# Nanobody mutations against an ASCH domain-containing protein

Target, an ASCH domain-containing protein: MKALTVQQPWAWAIFHGKRVENRTQLWSYRGPLAIHAGARWSDRGEDSFLVRSAFREHNRWWDGRTTLPRDPFEMGAIIGVVDLVDVHPDGKRCCPPWGESGYVEHGGRERRRITHLVLENPRALAEPIPCKGALGLWNVPTDIVETINAAVIP

Starting nanobody, numbered sequentially along the chain: EVQLVESGGGVVQPGGSLRLSCAASGFKFSSYRMYWYRQAAGIERELIAFISSTGRTFYVDSVKGRFTISRDNSENTMYLQMNSLRAEDTGLYYCARNRGKVIPPMFPSEKDFHWGQGTLVTVSS

Predicted structure:
Amino acid sequence: MKALTVQQPWAWAIFHGKRVENRTQLWSYRGPLAIHAGARWSDRGEDSFLVRSAFREHNRWWDGRTTLPRDPFEMGAIIGVVDLVDVHPDGKRCCPPWGESGYVEHGGRERRRITHLVLENPRALAEPIPCKGALGLWNVPTDIVETINAAVIP
Amino acid sequence: EVQLVESGGGVVQPGGSLRLSCAASGFKFSSYRMYWYRQAAGIERELIAFISSTGRTFYVDSVKGRFTISRDNSENTMYLQMNSLRAEDTGLYYCARNRGKVIPPMFPSEKDFHWGQGTLVTVSS
Repeated sequence: MKALTVQQPWAWAIFHGKRVENRTQLWSYRGPLAIHAGARWSDRGEDSFLVRSAFREHNRWWDGRTTLPRDPFEMGAIIGVVDLVDVHPDGKRCCPPWGESGYVEHGGRERRRITHLVLENPRALAEPIPCKGALGLWNVPTDIVETINAAVIP
Repeated sequence: EVQLVESGGGVVQPGGSLRLSCAASGFKFSSYRMYWYRQAAGIERELIAFISSTGRTFYVDSVKGRFTISRDNSENTMYLQMNSLRAEDTGLYYCARNRGKVIPPMFPSEKDFHWGQGTLVTVSS
């Protein structure tokens, strides 16, 4: 099983309506994808109208007028599994609203076109599994794979 | 079978304190995140606090600083210490656990949790 490290609150959003993850790589892997919430917070994600709207909808105790509270979000853990069903370059805003358009500067070099990782069948873990992440697609340790499978297969 | 039994509710004056307990059985308590919800008359259940299997806590703004959630894994019991109680804290208090180890991705419903029967807290002068 492969995993992808995603900054919060974007990782949370994947389990609350975010069906597209934005990258610049064209990975060939398809199938189960563990979502690992990284150790770093995304200020861009914190300010996202889509994230804030989803959070408000699921957290009615929050009035939506303050900075997005950080303390309910898990960090440094696998928070769930999705199915990675497609990876494609952005094609003139092909994946609204979560699919971003255009190019990203990478490492101070030439621009790279945004790629859309199309995600389906989100299965959020009731209890996240603490572990370290890695760059790119990484292999979930075998013992953690067994824990995930025990949770998602009743 | 999963069982959750709340206790410790009662009638208290504004500014008073109560301690609620949730006795759990039928599952490995130490492996689950546990929740406190409350329900005022005519309103849907609302989240108050949760405590993770590792002891990480979260509180909604309306109770932060007044309520303290805790757990004793050796006694399979979760607690809610409620201080500085206000009239708006009146309601039925429920402990809860997710039915499965997977949370529904959209709008979890009452059917997605195991619930206790509730304990009534009344804050009145």

Every structure and binding outcome described here is a computational prediction rather than a measurement.

## Step 1

Q: What does R33H do in the binder's CDR1?

A: Predicted affinity falls sharply, so the starting design remains the incumbent, the best so far. Binder Arg33 forms a salt bridge with target Glu74 and a backbone hydrogen bond to target Glu127. The variant has no reliable bound pose, probably because histidine, shorter and mostly neutral, cannot sustain the bridge.

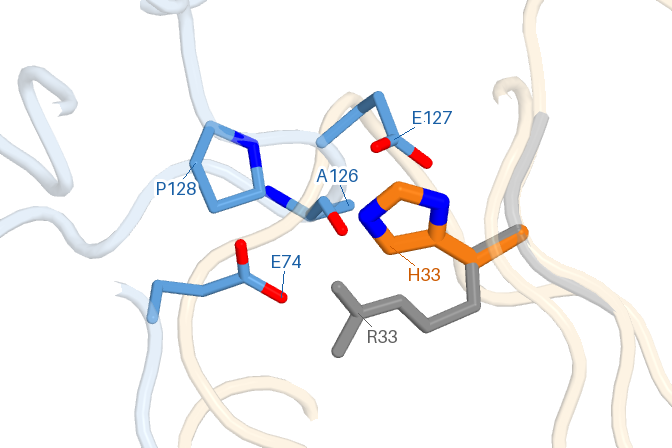
R33H overlaid on the earlier pose, with the old side chain gray, the new one orange, and target Glu74, Ala126, Glu127 and Pro128 blue. These views use one predicted model apiece and draw its polar contacts as dashes; the description keeps to bonds found in a majority of the models.

## Step 2

Q: How do R56A and F58L fare together in CDR2?

A: They make a far poorer predicted binder, which cannot be placed with confidence. Binder Arg56 pairs with target Glu74 and hydrogen-bonds to the Asp71 backbone, while binder Phe58 rests against target Trp61, Asp71 and Pro72. Losing the charge, the aromatic ring or both could be responsible.

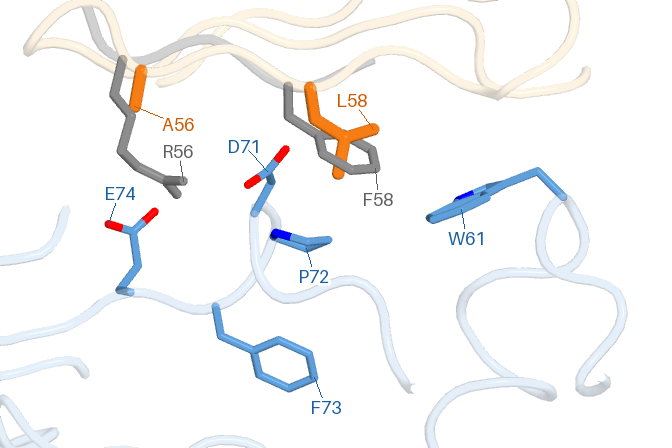
R56A and F58L beside target Trp61, Asp71, Pro72 and Glu74.

## Step 3

Q: What follows from N98D in CDR3?

A: It is predicted to weaken binding greatly, leaving the pose uncertain. Binder Asn98 lies against target Ala126. Aspartate is similar in size, so the likely cost is a negative charge beside a nonpolar methyl group.

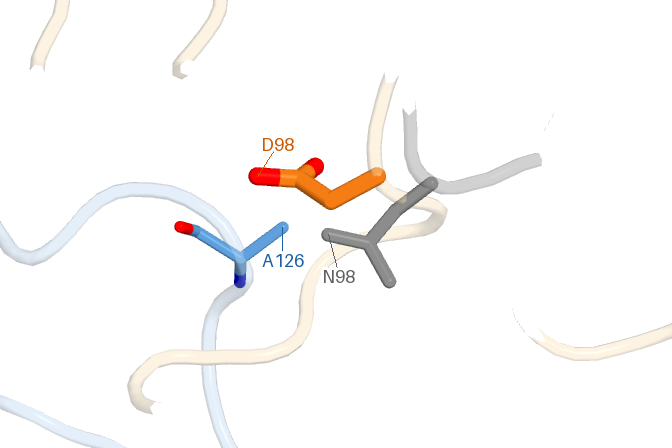
N98D overlaid on the earlier pose, next to target Ala126.

## Step 4

Q: What happens when K101F puts an aromatic ring in CDR3?

A: Predicted affinity drops steeply, and no dependable pose emerges. Binder Lys101 makes a backbone-to-backbone hydrogen bond with target Ala126 and contacts target Ala151. Phenylalanine could form the same bond, so its rigid bulk or lack of charge may be the problem.

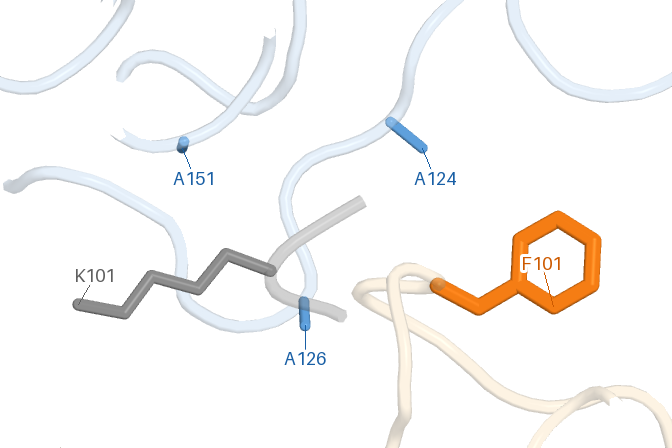
K101F overlaid on the earlier pose, with target Ala124, Ala126 and Ala151.

## Step 5

Q: What about Y32L in CDR1 with I103P in CDR3?

A: This is a much poorer predicted binder, with no convincing placement. Binder Tyr32 only grazes target Glu127, whereas binder Ile103 hydrogen-bonds backbone to backbone with target Ala124 and lies against Leu125 and Ala126. Proline lacks an amide hydrogen and restricts the backbone, which could disrupt that pairing, but Y32L may also contribute.

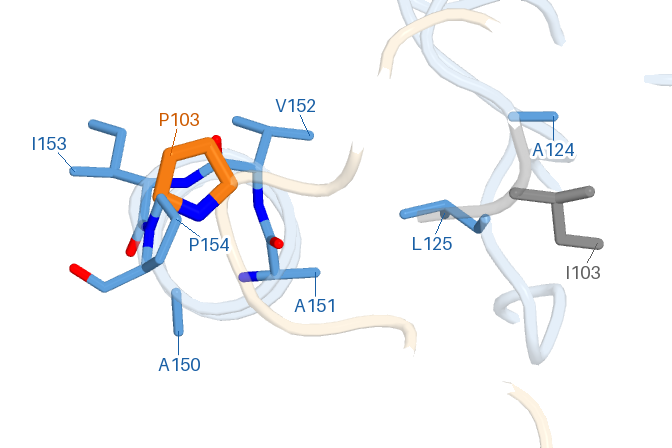
I103P overlaid on the earlier pose, near target Ala124, Leu125 and Ala150 through Pro154.

## Step 6

Q: How does Y32R fare alone?

A: Binding is predicted to weaken severely, and the complex becomes uncertain. The faint contact between binder Tyr32 and target Glu127 does not explain so large an effect. The ring may instead help support the binder's own loops.

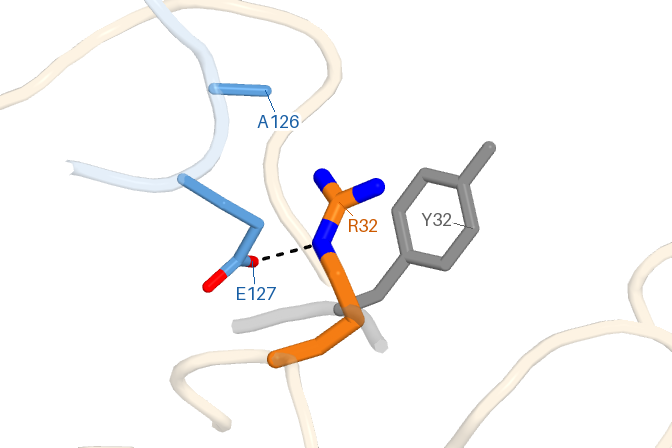
Y32R beside target Ala126 and Glu127.

## Step 7

Q: What does N98A do in CDR3?

A: Predicted affinity rises sharply, and this variant becomes the incumbent. Binder Ala98 only brushes target Ala126, where asparagine sat closely, so added contact is not the explanation. Together with N98D, this suggests that the position suits a small nonpolar residue, perhaps because no polar group then has to shed water.

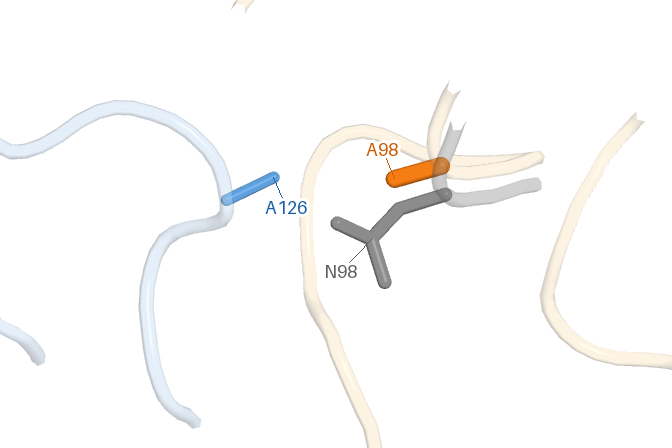
N98A next to target Ala126.

## Step 8

Q: With Ala98 in place, what do R56Y and F58R do in CDR2?

A: They yield a far poorer predicted binder without a trustworthy pose. Tyrosine cannot reproduce binder Arg56's salt bridge to target Glu74, and arginine brings a charge where binder Phe58 met target Trp61, Asp71 and Pro72. The placement of charge and ring seems to matter, though the two effects cannot be separated.

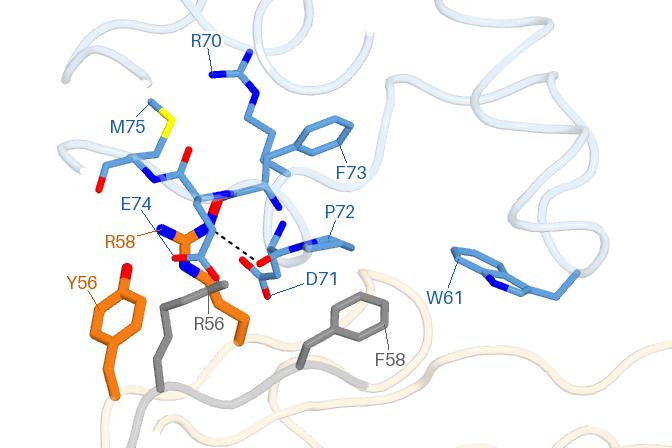
R56Y and F58R with target Trp61 and Arg70 through Met75.

## Step 9

Q: What comes of exchanging one CDR3 ring for another with F107H?

A: Predicted affinity falls a long way, with no clear bound arrangement. In the incumbent, Phe107 leans on target Glu57 and His58. The smaller, more polar histidine may fit that surface less well.

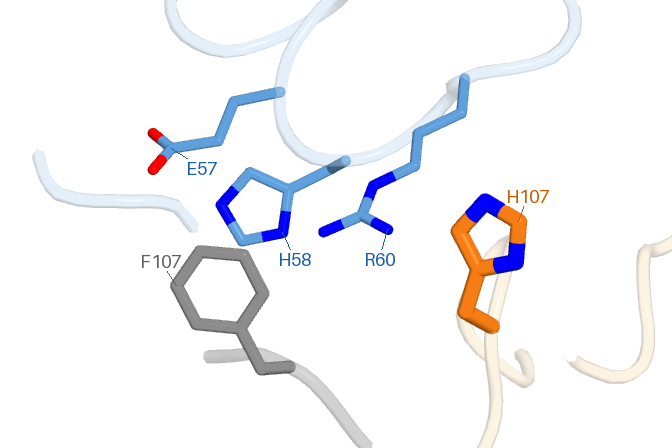
F107H overlaid on the earlier pose, with target Glu57, His58 and Arg60.

## Step 10

Q: How does the design respond to I103T in CDR3?

A: The mutation is predicted to weaken binding. Binder Thr103 keeps the backbone hydrogen bond with target Ala124 but loses isoleucine's packing against Ala126, and binder Pro105 loses its contact with target Phe15. Threonine probably offers too little nonpolar surface.

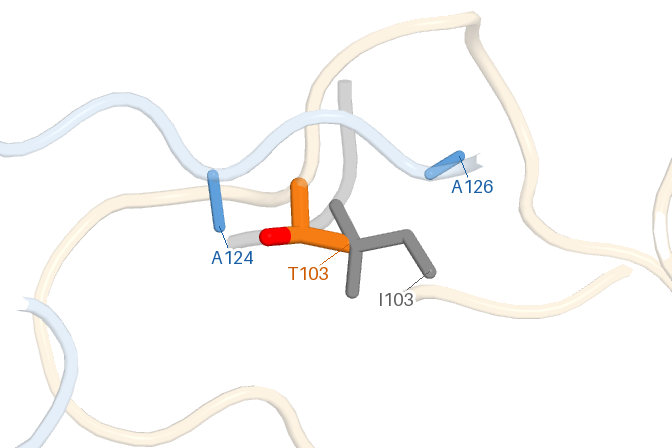
I103T beside target Ala124 and Ala126.

## Step 11

Q: What do K101G and I103L do together in CDR3?

A: The result is a much poorer predicted binder whose pose is unresolved. In the incumbent, Lys101 and Ile103 bond to the backbones of target Ala126 and Ala124, respectively. Glycine removes the side chain that meets target Ala151 and may loosen this stretch, although neither mutation is isolated here.

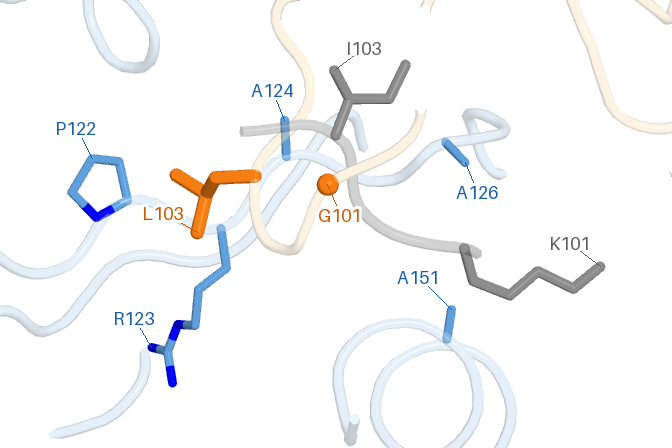
K101G and I103L near target Ala124, Ala126 and Ala151.

## Step 12

Q: What if I103L is paired with R56K in CDR2?

A: Predicted affinity falls, and the N98A design stays the incumbent. Binder Lys56 retains the salt bridge with target Glu74, but its hydrogen bond goes to the backbone of Phe73 instead of Asp71. Binder Leu103 keeps isoleucine's contacts. That points tentatively to R56K, since lysine's single amine cannot copy arginine's hydrogen-bonding geometry.

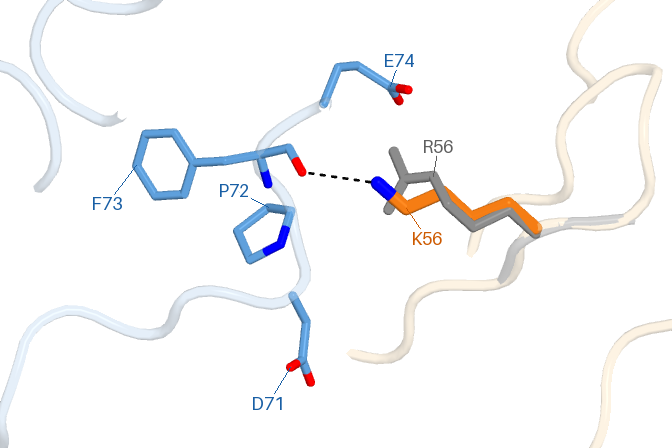
R56K with target Asp71, Pro72, Phe73 and Glu74.

## Step 13

Q: How do G100E and M106G fare in CDR3?

A: They give a better predicted binder, and both join the incumbent. Binder Glu100, like the glycine before it, only skims target Ala126. Binder Met106 lay against target His16 and His58, whereas Gly106 scarcely reaches His58, and binder Pro105 loses its packing with target Phe15 and Pro122. These lost contacts do not explain the gain, and neither mutation can be credited alone.

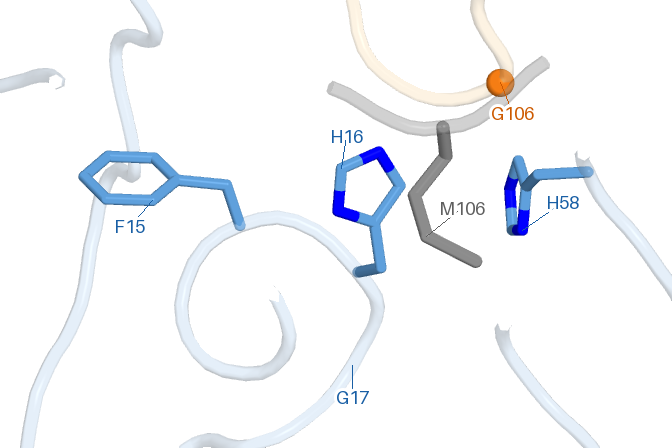
M106G near target Phe15, His16, Gly17 and His58.

## Step 14

Q: What does I103L do alone on this incumbent?

A: It is predicted to strengthen binding and is carried forward. Binder Leu103 preserves the backbone hydrogen bond with target Ala124 and the contacts with Leu125 and Ala126, while adding packing against Ala124. Elsewhere, binder framework residue Leu47 gains contact with target Trp61.

Leucine branches farther from the backbone than isoleucine, which may let it fit more closely. Its pairings in steps 11 and 12 may have suffered from the partner mutations, though the surrounding loop also differed.

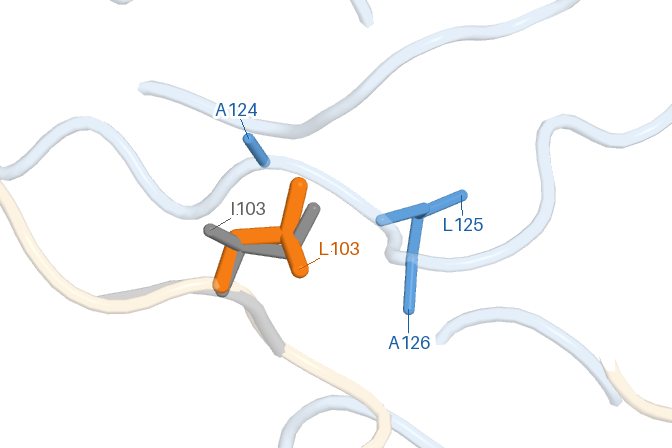
I103L beside target Ala124, Leu125 and Ala126.

## Step 15

Q: What is the effect of F50L in CDR2?

A: The variant is a poorer predicted binder, so the incumbent stands. Binder Phe50 lightly touches target Pro72, while Leu50 makes no consistent target contact, and binder Leu47 loses its packing against target Trp61. The ring may help position neighbouring binder side chains.

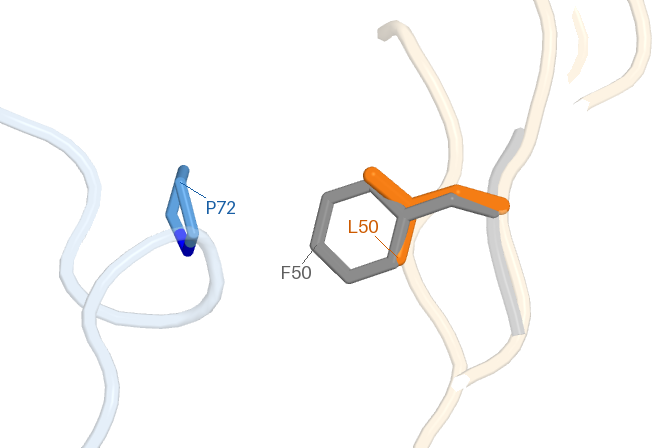
F50L near target Pro72.

## The design and what the target asks of it

The best design carries N98A, G100E, I103L and M106G. It is a far better predicted binder than the start, with a confidently modelled interface.

Its sequence is: EVQLVESGGGVVQPGGSLRLSCAASGFKFSSYRMYWYRQAAGIERELIAFISSTGRTFYVDSVKGRFTISRDNSENTMYLQMNSLRAEDTGLYYCARAREKVLPPGFPSEKDFHWGQGTLVTVSS

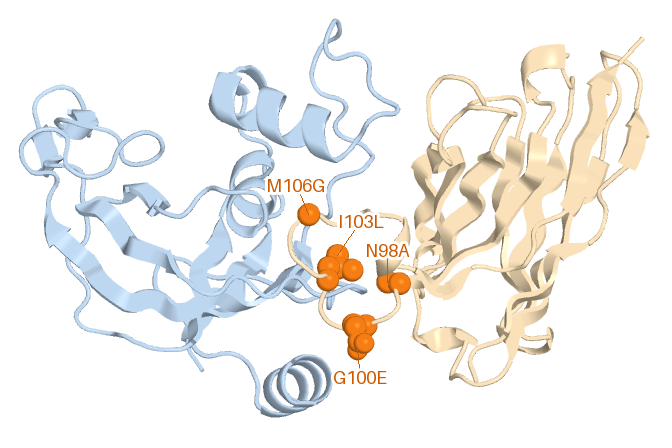
The whole final complex, with the target pale blue, the binder pale orange and side chains that differ from the start as orange spheres.

The predictions favor a CDR3 that pairs its backbone with target Ala124 and Ala126 through binder positions 103 and 101. They prefer leucine at 103 in the final loop and lysine at 101, with binder Val102 resting against target Arg123 and Val152. Small, nonpolar alanine is favored at 98, and Glu100 and Gly106 are supported only as a pair.

The target's acidic loop residues call for positive partners in these models. Binder Arg33 bridges to target Glu74 and Glu127, binder Arg56 to Glu74, and binder Lys64 to Asp71. Binder Ser53 adds a hydrogen bond to target Glu127, and binder Glu44 pairs with target Arg60. Around target Trp61 and Pro72, the predictions favor aromatic and nonpolar binder residues: Phe58, Leu47 and Val60, apparently supported by Phe50.

They disfavor histidine at binder position 33 or 107, arginine at 32, leucine at 50, aspartate at 98, phenylalanine at 101 and threonine at 103. Replacing Arg56 or Phe58, or introducing Gly101 or Pro103, also looks unfavorable, though that evidence comes only from paired mutations.